A surface crowded with lysine and arginine poses a double problem for a binder: each side chain ends in a positive charge that needs water or a polar partner, yet its stalk is largely hydrocarbon. The site considered here, on a DUF3368 domain-containing protein from an uncultured Methanobrevibacter species, mixes such residues with phenylalanines, an isoleucine and an aspartate. The binder is a 120-residue nanobody. All complexes are computer models, and the binding outcomes drawn from them are predictions, not measurements.

Target sequence: MKLMDTSSLILFFEHIPEYEFIITFSETGEIMVITPQVEEEYYIKSDPSKFNENYNLEKIINNEIIIKKDSKINSLFENRYFFLGKGEKSIMSLALKYKEQSLDYYCVLDDKDARKIAFKLGLNVKGSIGLLLILKEKGLIEKPKELIEKIRQSEFRISDKILEEFNA

Starting nanobody: QVQLQESGGGLVQAGGSLRLSCAASGSDLDGSLLDWDRQAPGKQRELVATILSEGSTKYADSVKGRFTISRDNAKNTVYLQMNSLKPEDTAVYYCNAADMTDYDVVLDYWGQGTQVTVSS

The predicted pose of the binder on its target:
Amino acid sequence: MKLMDTSSLILFFEHIPEYEFIITFSETGEIMVITPQVEEEYYIKSDPSKFNENYNLEKIINNEIIIKKDSKINSLFENRYFFLGKGEKSIMSLALKYKEQSLDYYCVLDDKDARKIAFKLGLNVKGSIGLLLILKEKGLIEKPKELIEKIRQSEFRISDKILEEFNA
Amino acid sequence: QVQLQESGGGLVQAGGSLRLSCAASGSDLDGSLLDWDRQAPGKQRELVATILSEGSTKYADSVKGRFTISRDNAKNTVYLQMNSLKPEDTAVYYCNAADMTDYDVVLDYWGQGTQVTVSS
């Protein structure tokens, strides 16, 4: 399961919407999950003028391509990690529950401090570009250099090392 | 390879001040998530102060306005300035530096701790 953060939804629905990668992931057998807090955060931060009629979060949830799961916020995020965003707290709380149940999961997180905290908690972490690397390795990205350059021109941060791996 | 060494702890009267230092060797602290934690006897370890990767600082409510976390990159050292100390600040104080490589390998380092004792 991939526990998707708001930044990943903005990447796939607003920065690179023409590729419809959420559908492509679903067709590879990937299970994508969001929380109600991530959904709320997405609609606050998103630009409705960029929504595609046939490819948007509402339609993707209604078609069960992304599964919505509620999560009780773990007490760690009320006390120790109080400075994290609501979406991040909800994802990591759900991940801690899945870890306790020995289920396969990854937190998809792009914020540096959120990633470090998730790792300190023993959670499995990927970045949004790590999901695209899965598709690239499967041959499902037609022009990977054009894709990564388009993402690099957005507000979305990419390290030089990730860029090297993507272009390899 | 990376080692963190706390210093500056000791015995101080209520209302006094201490400055804790955390010197790093073997790696650069720049870009790390930097924490000061504390643990009082019989209690769980709690966050006191943190420097986020972008440089902003956050504080537990119990120390806000009294403690200041800072960093000196030239000395590769993190500081905790503790003012207006109270007996409830008595604890072992721990320095933590956390980073994550582009290969998703965690770098999580802890110091040995320094004792702070605040007498009434």

Residues are numbered sequentially along each chain, not by an antibody scheme. The target's helices present Arg80, Asp113, Arg115, Lys116, Ile117, Phe119, Lys120 and Lys161, while Phe82 and Phe83 lie in a loop. The nanobody meets the site with its three binding loops, CDR1, CDR2 and CDR3, and part of its framework. Each variant is made by mutating the working design, the best nanobody so far.

## Variant 1: Leu33

With isoleucine in place of Leu33 in CDR1, the nanobody should bind less avidly than the starting design, according to the model. Leucine rests against the target's Asp113, Lys116 and Ile117. Isoleucine trades Ile117 for the target's Lys112 and adds a backbone hydrogen bond to Lys116. Moving the side chain's branch rearranges the contacts, but they do not clearly explain the decline. Leucine stays.

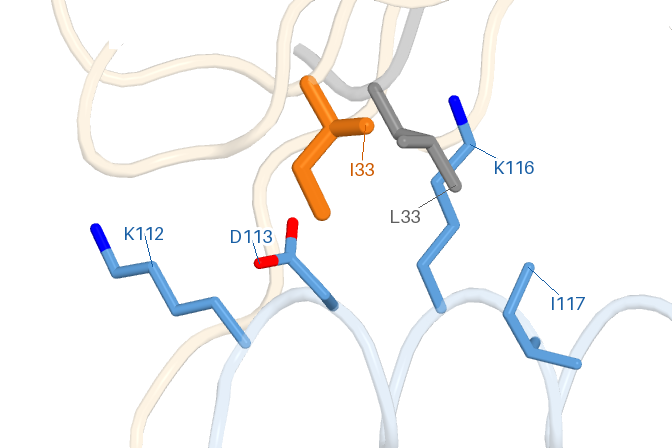
Isoleucine (new, orange) in place of Leu33 (old, gray), with target residues Lys112, Asp113, Lys116 and Ile117 in blue. In every panel, a dashed line is a polar contact in that particular model; only those that persist from model to model count as bonds in the text.

## Variant 2: Ser32

Lysine in place of Ser32 in CDR1 makes predicted binding weaker. Both side chains only graze the target's Lys116. Elsewhere, binder Asp104 gains a salt bridge to target Lys161, and binder Asp35 loses one to target Lys120. An extra positive charge may be unwelcome beside so basic a surface, and the mutation is dropped.

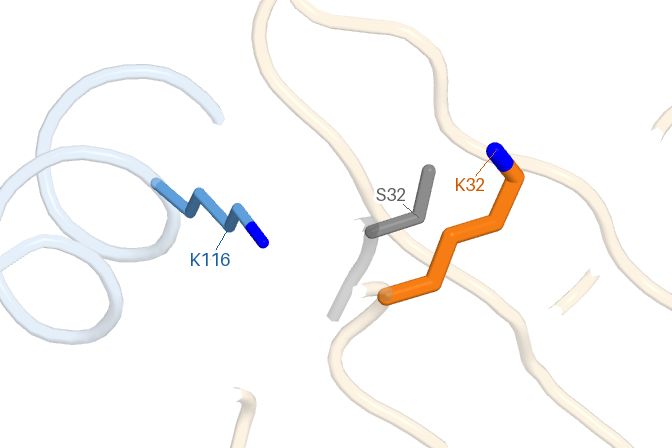
Lysine in place of Ser32, near the target's Lys116.

## Variant 3: Asp35, Leu52 and Met100

This variant puts tryptophan in place of Asp35, lysine in place of Leu52 and histidine in place of Met100, one in each CDR. The computed outcome is a greatly destabilized complex.

In the working design, Asp35 pairs with target Lys120, Leu52 lies against target Phe83 and Asp113, and Met100 covers target Arg115 and Phe119. The variant cannot be placed reliably on the target. It removes an acid and two hydrophobic side chains at once, so no single mutation can be blamed, and none is kept.

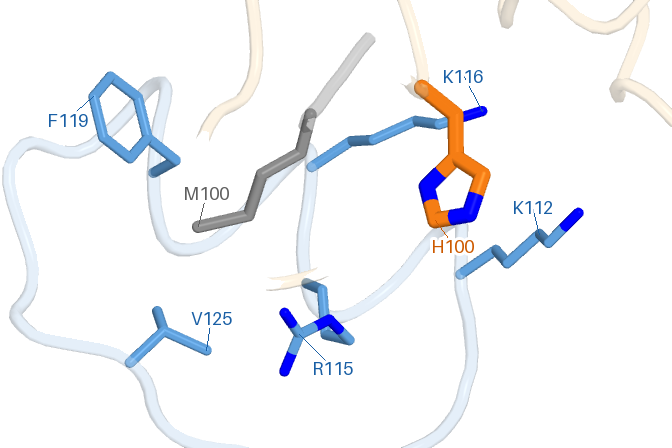
Histidine in place of Met100, overlaid on the earlier design's pose near target Arg115, Lys116 and Phe119.

## Variant 4: Leu33, Lys58 and Asp99

A mutant with arginine in place of Leu33 (CDR1), histidine in place of Lys58 (CDR2) and histidine in place of Asp99 (CDR3) is expected to bind less avidly than the working design.

Arg33 reaches the target's Phe83 but leaves its Lys116 and Ile117, while His58 touches Phe83 as lysine does. His99 finds no lasting partner, giving up aspartate's salt bridge to Lys116. Binder Asp35 and Asn96 also let go of target Lys120. The lost polar pairings plausibly outweigh the contacts gained, and the variant is set aside.

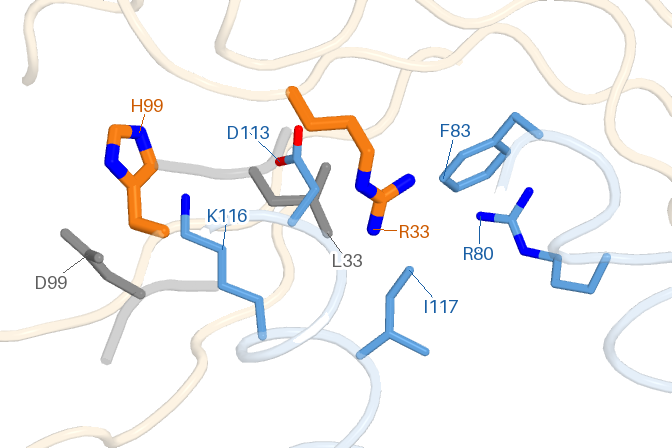
Arginine in place of Leu33 and histidine in place of Asp99, with target Phe83, Asp113, Lys116 and Ile117.

## Variant 5: Val106

Proline in place of Val106 in CDR3 makes no appreciable difference to predicted binding. Both sit against the target's Phe119, which suggests that either compact hydrocarbon side chain can serve here. With nothing gained, valine remains.

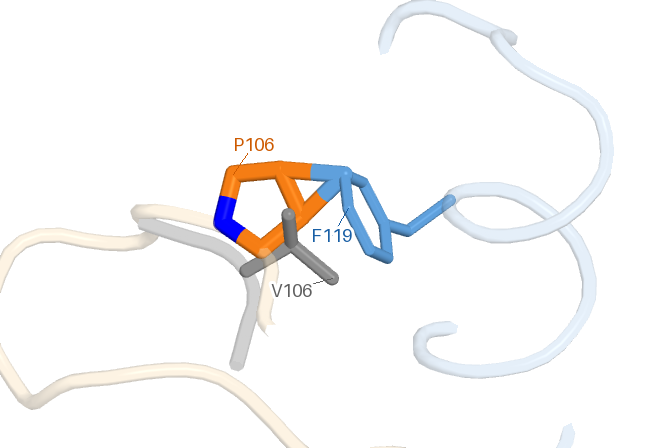
Proline in place of Val106, beside the target's Phe119.

## Variant 6: Leu33, Ser53 and Val106

The modelled outcome of threonine in place of Leu33, asparagine in place of Ser53 and tyrosine in place of Val106 is a less stable complex.

Thr33 hydrogen-bonds to the target's Asp113 and Lys116 but no longer touches its Ile117. In CDR2, Asn53 keeps a backbone bond to Asp113 while losing serine's side-chain bonds to Asp113 and Lys116. Tyr106 extends beyond target Phe119 to Lys116 and Lys120. New contacts need not repay those given up, though the individual effects cannot be separated here. The working design stands.

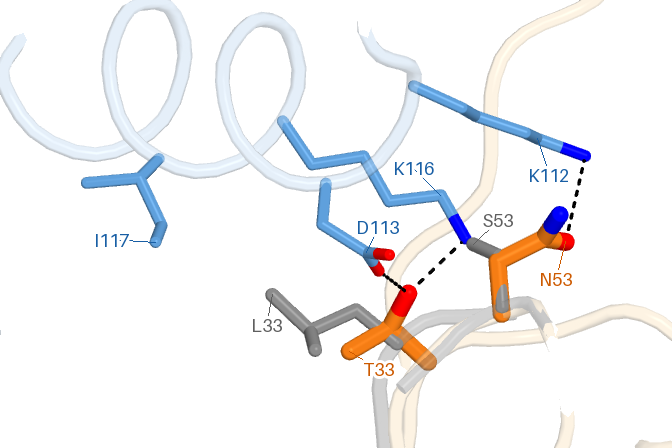
Asparagine in place of Ser53 and threonine in place of Leu33, with target Lys112, Asp113, Lys116 and Ile117.

## Variant 7: Leu52

With tyrosine in place of Leu52 in CDR2, the nanobody is predicted to bind far less avidly. Leucine fits against the target's Phe83 and Asp113, whereas the tyrosine variant yields no trustworthy binding geometry. An aromatic ring can be a good neighbour for phenylalanine, but this spot may depend on leucine's size and shape. Leucine is retained.

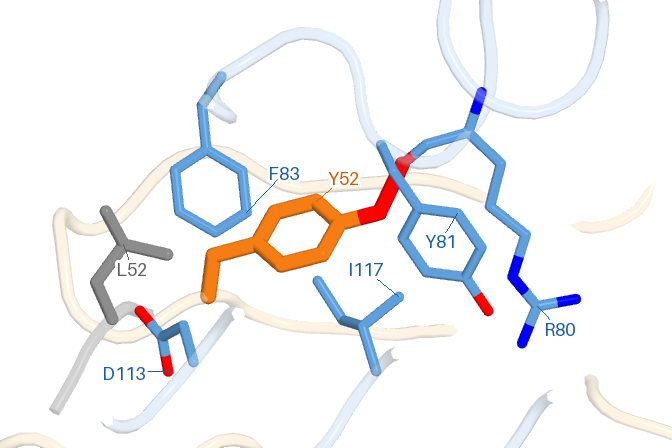
Tyrosine in place of Leu52, with target Arg80, Phe83, Asp113 and Ile117.

## Variant 8: Ser53

Tyrosine in place of Ser53 in CDR2 makes computed binding weaker. The ring leans on the target's Lys112 and the backbone bond to its Asp113 survives, but serine's side-chain hydrogen bonds to target Asp113 and Lys116 disappear. New CDR3 contacts with target Ile162 and Glu165 do not rescue the variant. A small hydroxyl close to the backbone seems to suit this position, and serine stays.

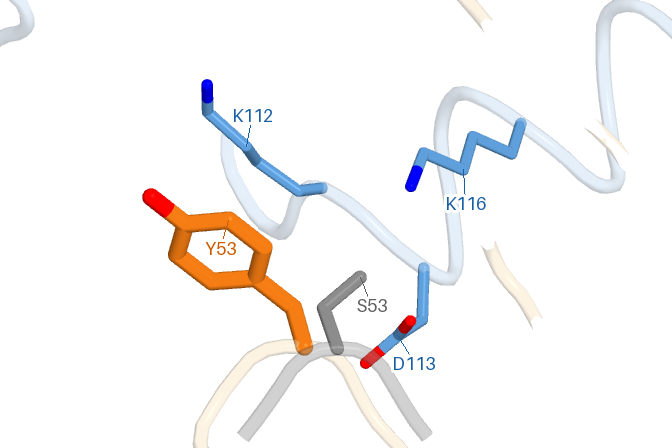
Tyrosine in place of Ser53, with target Lys112, Asp113 and Lys116.

## Variant 9: Leu52

For histidine in place of Leu52, the predicted outcome is a severely destabilized complex. Leucine's fit against target Phe83 and Asp113 gives way to a model too uncertain to show contacts. Histidine is smaller than tyrosine, so bulk alone is an unlikely explanation; a flat ring bearing polar atoms may be a poor substitute for branched hydrocarbon. The mutation is discarded.

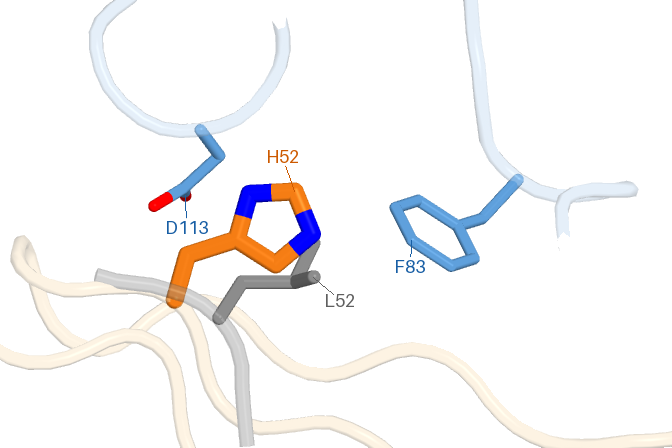
Histidine in place of Leu52, with target Phe83 and Asp113.

## Variant 10: Met100

The mutant with leucine in place of Met100 in CDR3 is expected to bind more avidly than the working design. Leucine keeps methionine's contacts with the target's Arg115 and Phe119 and adds its Lys116. A branched, less flexible side chain may settle better against the aromatic ring and the stalks of the basic residues. Binder Asp35 loses its salt bridge to target Lys120, so that pairing appears dispensable. Leu100 joins the working design.

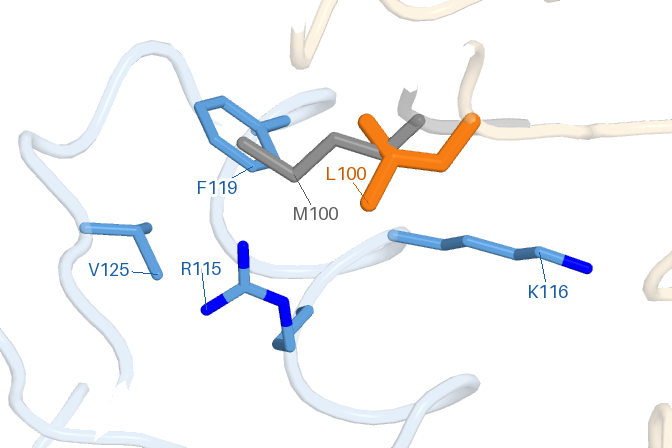
Leucine in place of Met100, with target Arg115, Lys116, Phe119 and Val125.

## Variant 11: Asp108

Glutamine in place of Asp108 in CDR3 makes predicted binding much weaker. In the current working design, this aspartate lies against the target's Lys120 and forms a salt bridge with it. With glutamine, the model finds no dependable placement. A neutral amide can hydrogen-bond but cannot balance lysine's charge, which probably accounts for the loss. Aspartate is kept.

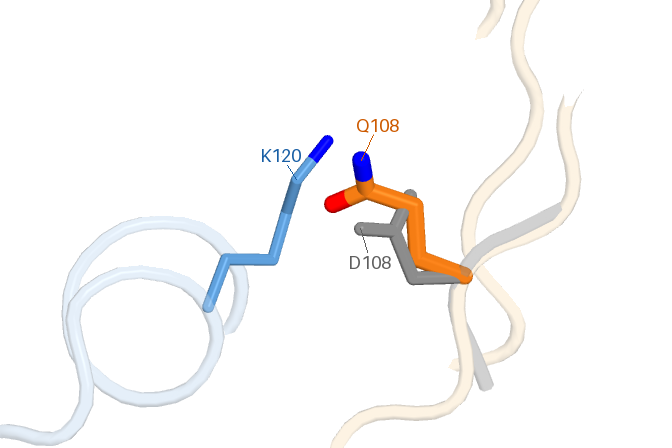
Glutamine in place of Asp108, overlaid on the earlier design's pose beside target Lys120.

## Variant 12: Ser32, Asp99 and Asp108

Here arginine in place of Ser32 accompanies leucine in place of Asp99 and glutamine in place of Asp108. The computed outcome is a far less stable complex.

The nanobody shifts on the target, and neither Arg32 nor Leu99 holds a steady contact. Gln108 touches target Phe119 and Lys120, but the salt bridges from positions 99 and 108 are gone, and binder Asp35 and Asp37 take over Lys120. Removing two acids while adding a base probably works against this positive surface. None of the mutations is carried forward.

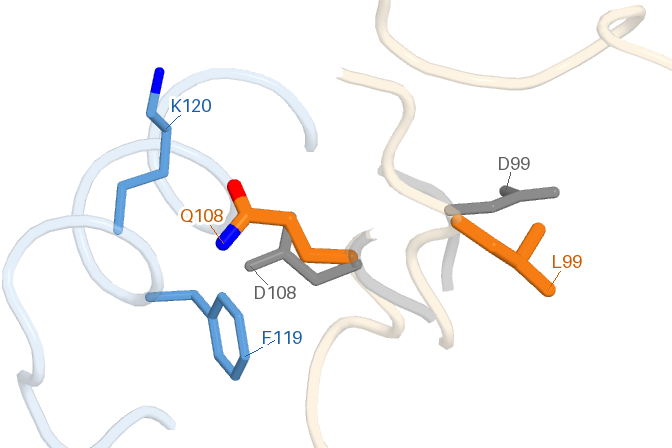
Glutamine in place of Asp108 and leucine in place of Asp99, with the old binder overlaid on the new pose near target Phe119 and Lys120.

## Variant 13: Leu33, Tyr59 and Val106

With lysine in place of Leu33, alanine in place of Tyr59 in CDR2 and threonine in place of Val106, the nanobody is predicted to bind far less avidly.

Beforehand, Leu33 contacts target Asp113 and Ile117, Tyr59 just brushes target Phe82, and Val106 meets target Phe119. Afterwards, no convincing complex emerges. Making two hydrophobic contacts more polar is one possible cause, and the loss of the tyrosine ring may also matter. The variant is dropped.

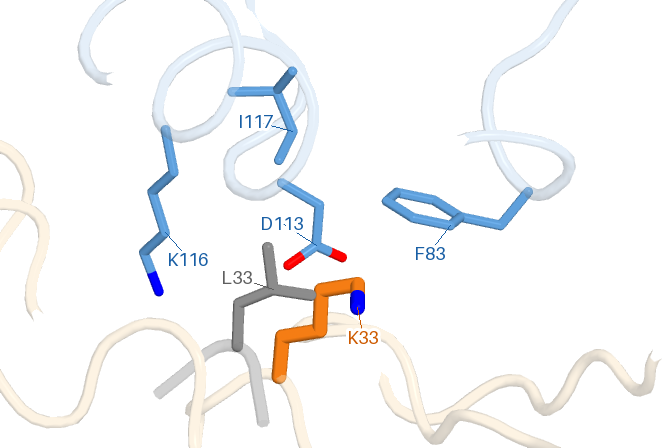
Lysine in place of Leu33, with target Phe83, Asp113, Lys116 and Ile117.

## Variant 14: Asp102

Asparagine in place of Asp102 in CDR3 makes modelled binding much weaker. Aspartate rests against the target's Lys161 and makes a backbone hydrogen bond to it, while asparagine only skims the target's Glu165. Binder Tyr103 picks up new contacts, but binder Asp104 loses both its salt bridge to target Arg115 and its contact with Phe119. The two side chains are nearly the same shape, so the charge may help position this stretch of loop. Asp102 remains.

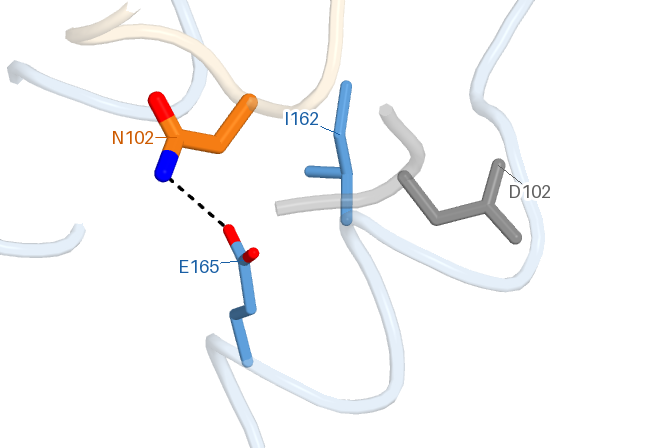
Asparagine in place of Asp102, with the old binder overlaid on the new pose near target Ile162 and Glu165.

## Variant 15: Leu33, Lys58 and Tyr103

This variant puts isoleucine in place of Leu33, tyrosine in place of Lys58 and aspartate in place of Tyr103, one in each CDR. The predicted outcome is a more stable complex.

Ile33 keeps the target's Asp113 and Ile117 and adds its Lys116. Tyr58 spans target Phe82 and Phe83, where lysine meets only Phe83. Asp103 turns a glancing contact with target Lys161 into a salt bridge. Ring against rings and acid against base both make chemical sense, but no mutation can be credited alone. Isoleucine was unfavorable in variant 1, so it may either suit this new setting or be carried by its companions. All three enter the working design.

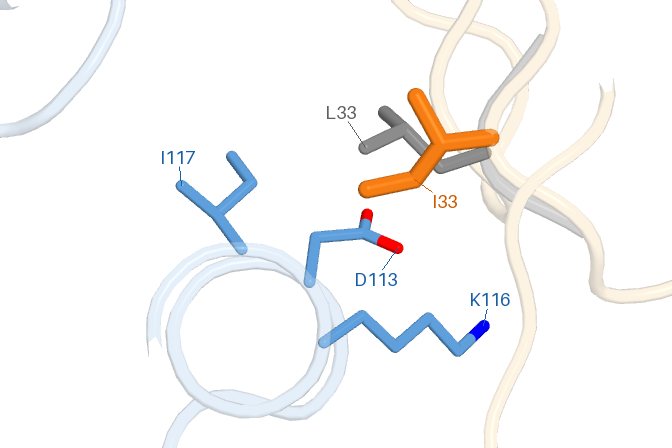
Isoleucine in place of Leu33, with target Asp113, Lys116 and Ile117.

## Variant 16: Asp35, Leu52 and Asp108

A mutant with tyrosine in place of Asp35, threonine in place of Leu52 and tyrosine in place of Asp108 is expected to bind far less avidly than the working design.

Asp35 by now pairs with target Arg80, and Asp108 with target Lys120. The variant removes both charges and shortens the side chain facing target Phe83. Its placement is too uncertain to interpret, although the result agrees with the single mutations at positions 52 and 108. It is not kept.

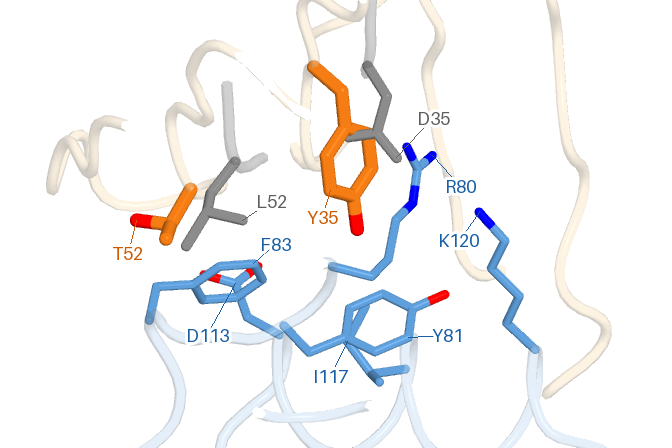
Threonine in place of Leu52 and tyrosine in place of Asp35, with target Arg80, Phe83, Asp113 and Lys120.

## Variant 17: Leu52, Asp104 and Asp108

Together, asparagine in place of Leu52, tyrosine in place of Asp104 and glutamate in place of Asp108 make predicted binding much weaker.

Asparagine puts a polar group where leucine meets target Phe83, and tyrosine removes the CDR3 acid that pairs with target Arg115. Glutamate preserves the charge facing target Lys120, with a longer reach. No reliable arrangement results, and whether glutamate alone would be tolerated is unknown. The working design is unchanged.

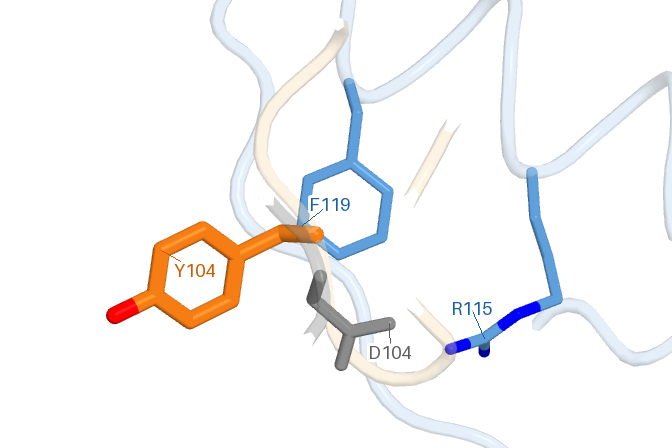
Tyrosine in place of Asp104, overlaid on the earlier design's pose near target Arg115 and Phe119.

## Variant 18: Ala98

The computed outcome of leucine in place of Ala98 in CDR3 is a more stable complex. Alanine's methyl group hardly reaches the target's Lys116 and Lys120, whereas leucine nestles against both and against the target's Ile117. It seems to fill spare room between the lysine stalks, enough to outweigh a lost hydrogen bond from binder Asn96 to Lys120. Leu98 is carried forward.

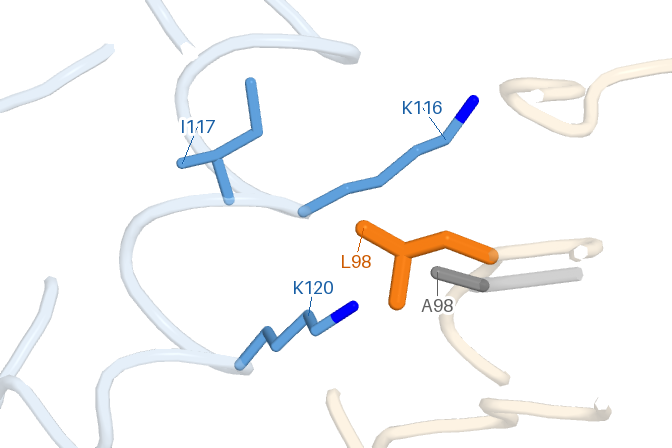
Leucine in place of Ala98, with target Lys116, Ile117 and Lys120.

## The resulting design

The best design overall has isoleucine in place of Leu33, tyrosine in place of Lys58, leucine in place of both Ala98 and Met100, and aspartate in place of Tyr103. It is predicted to bind far better than the starting nanobody, and its interface is modelled with confidence.

Final sequence: QVQLQESGGGLVQAGGSLRLSCAASGSDLDGSILDWDRQAPGKQRELVATILSEGSTYYADSVKGRFTISRDNAKNTVYLQMNSLKPEDTAVYYCNALDLTDDDVVLDYWGQGTQVTVSS

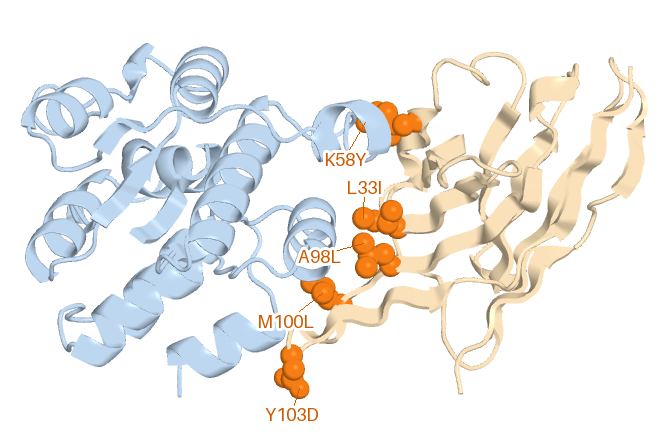
The whole final complex, with the target in pale blue, the binder in pale orange and the side chains that differ from the start as orange spheres.

## What this target wants from a binder

The predictions favor acids facing the target's positive charges. Binder Asp35 and Asp37 pair with target Arg80, while in CDR3, Asp99, Asp103, Asp104 and Asp108 pair with target Lys116, Lys161, Arg115 and Lys120, respectively. The clearest evidence is at binder Asp108 and at Asp102, which lies against Lys161: an amide at either position causes a large predicted loss.

They also favor aliphatic side chains along the stalks of those basic residues and on the target's Ile117 and Phe119. Binder Leu98 and Leu100 each help as single mutations, and valine or proline serves at position 106. At the target's Phe83, the models prefer binder Leu52, with Ser53 beside it hydrogen-bonding to target Asp113. Binder Tyr58 and Ile33 are supported only as part of a combination.

The changes to avoid, on these predictions, are neutralizing the CDR3 acids, adding positive charge to CDR1, placing rings or polar groups at position 52, and enlarging Ser53.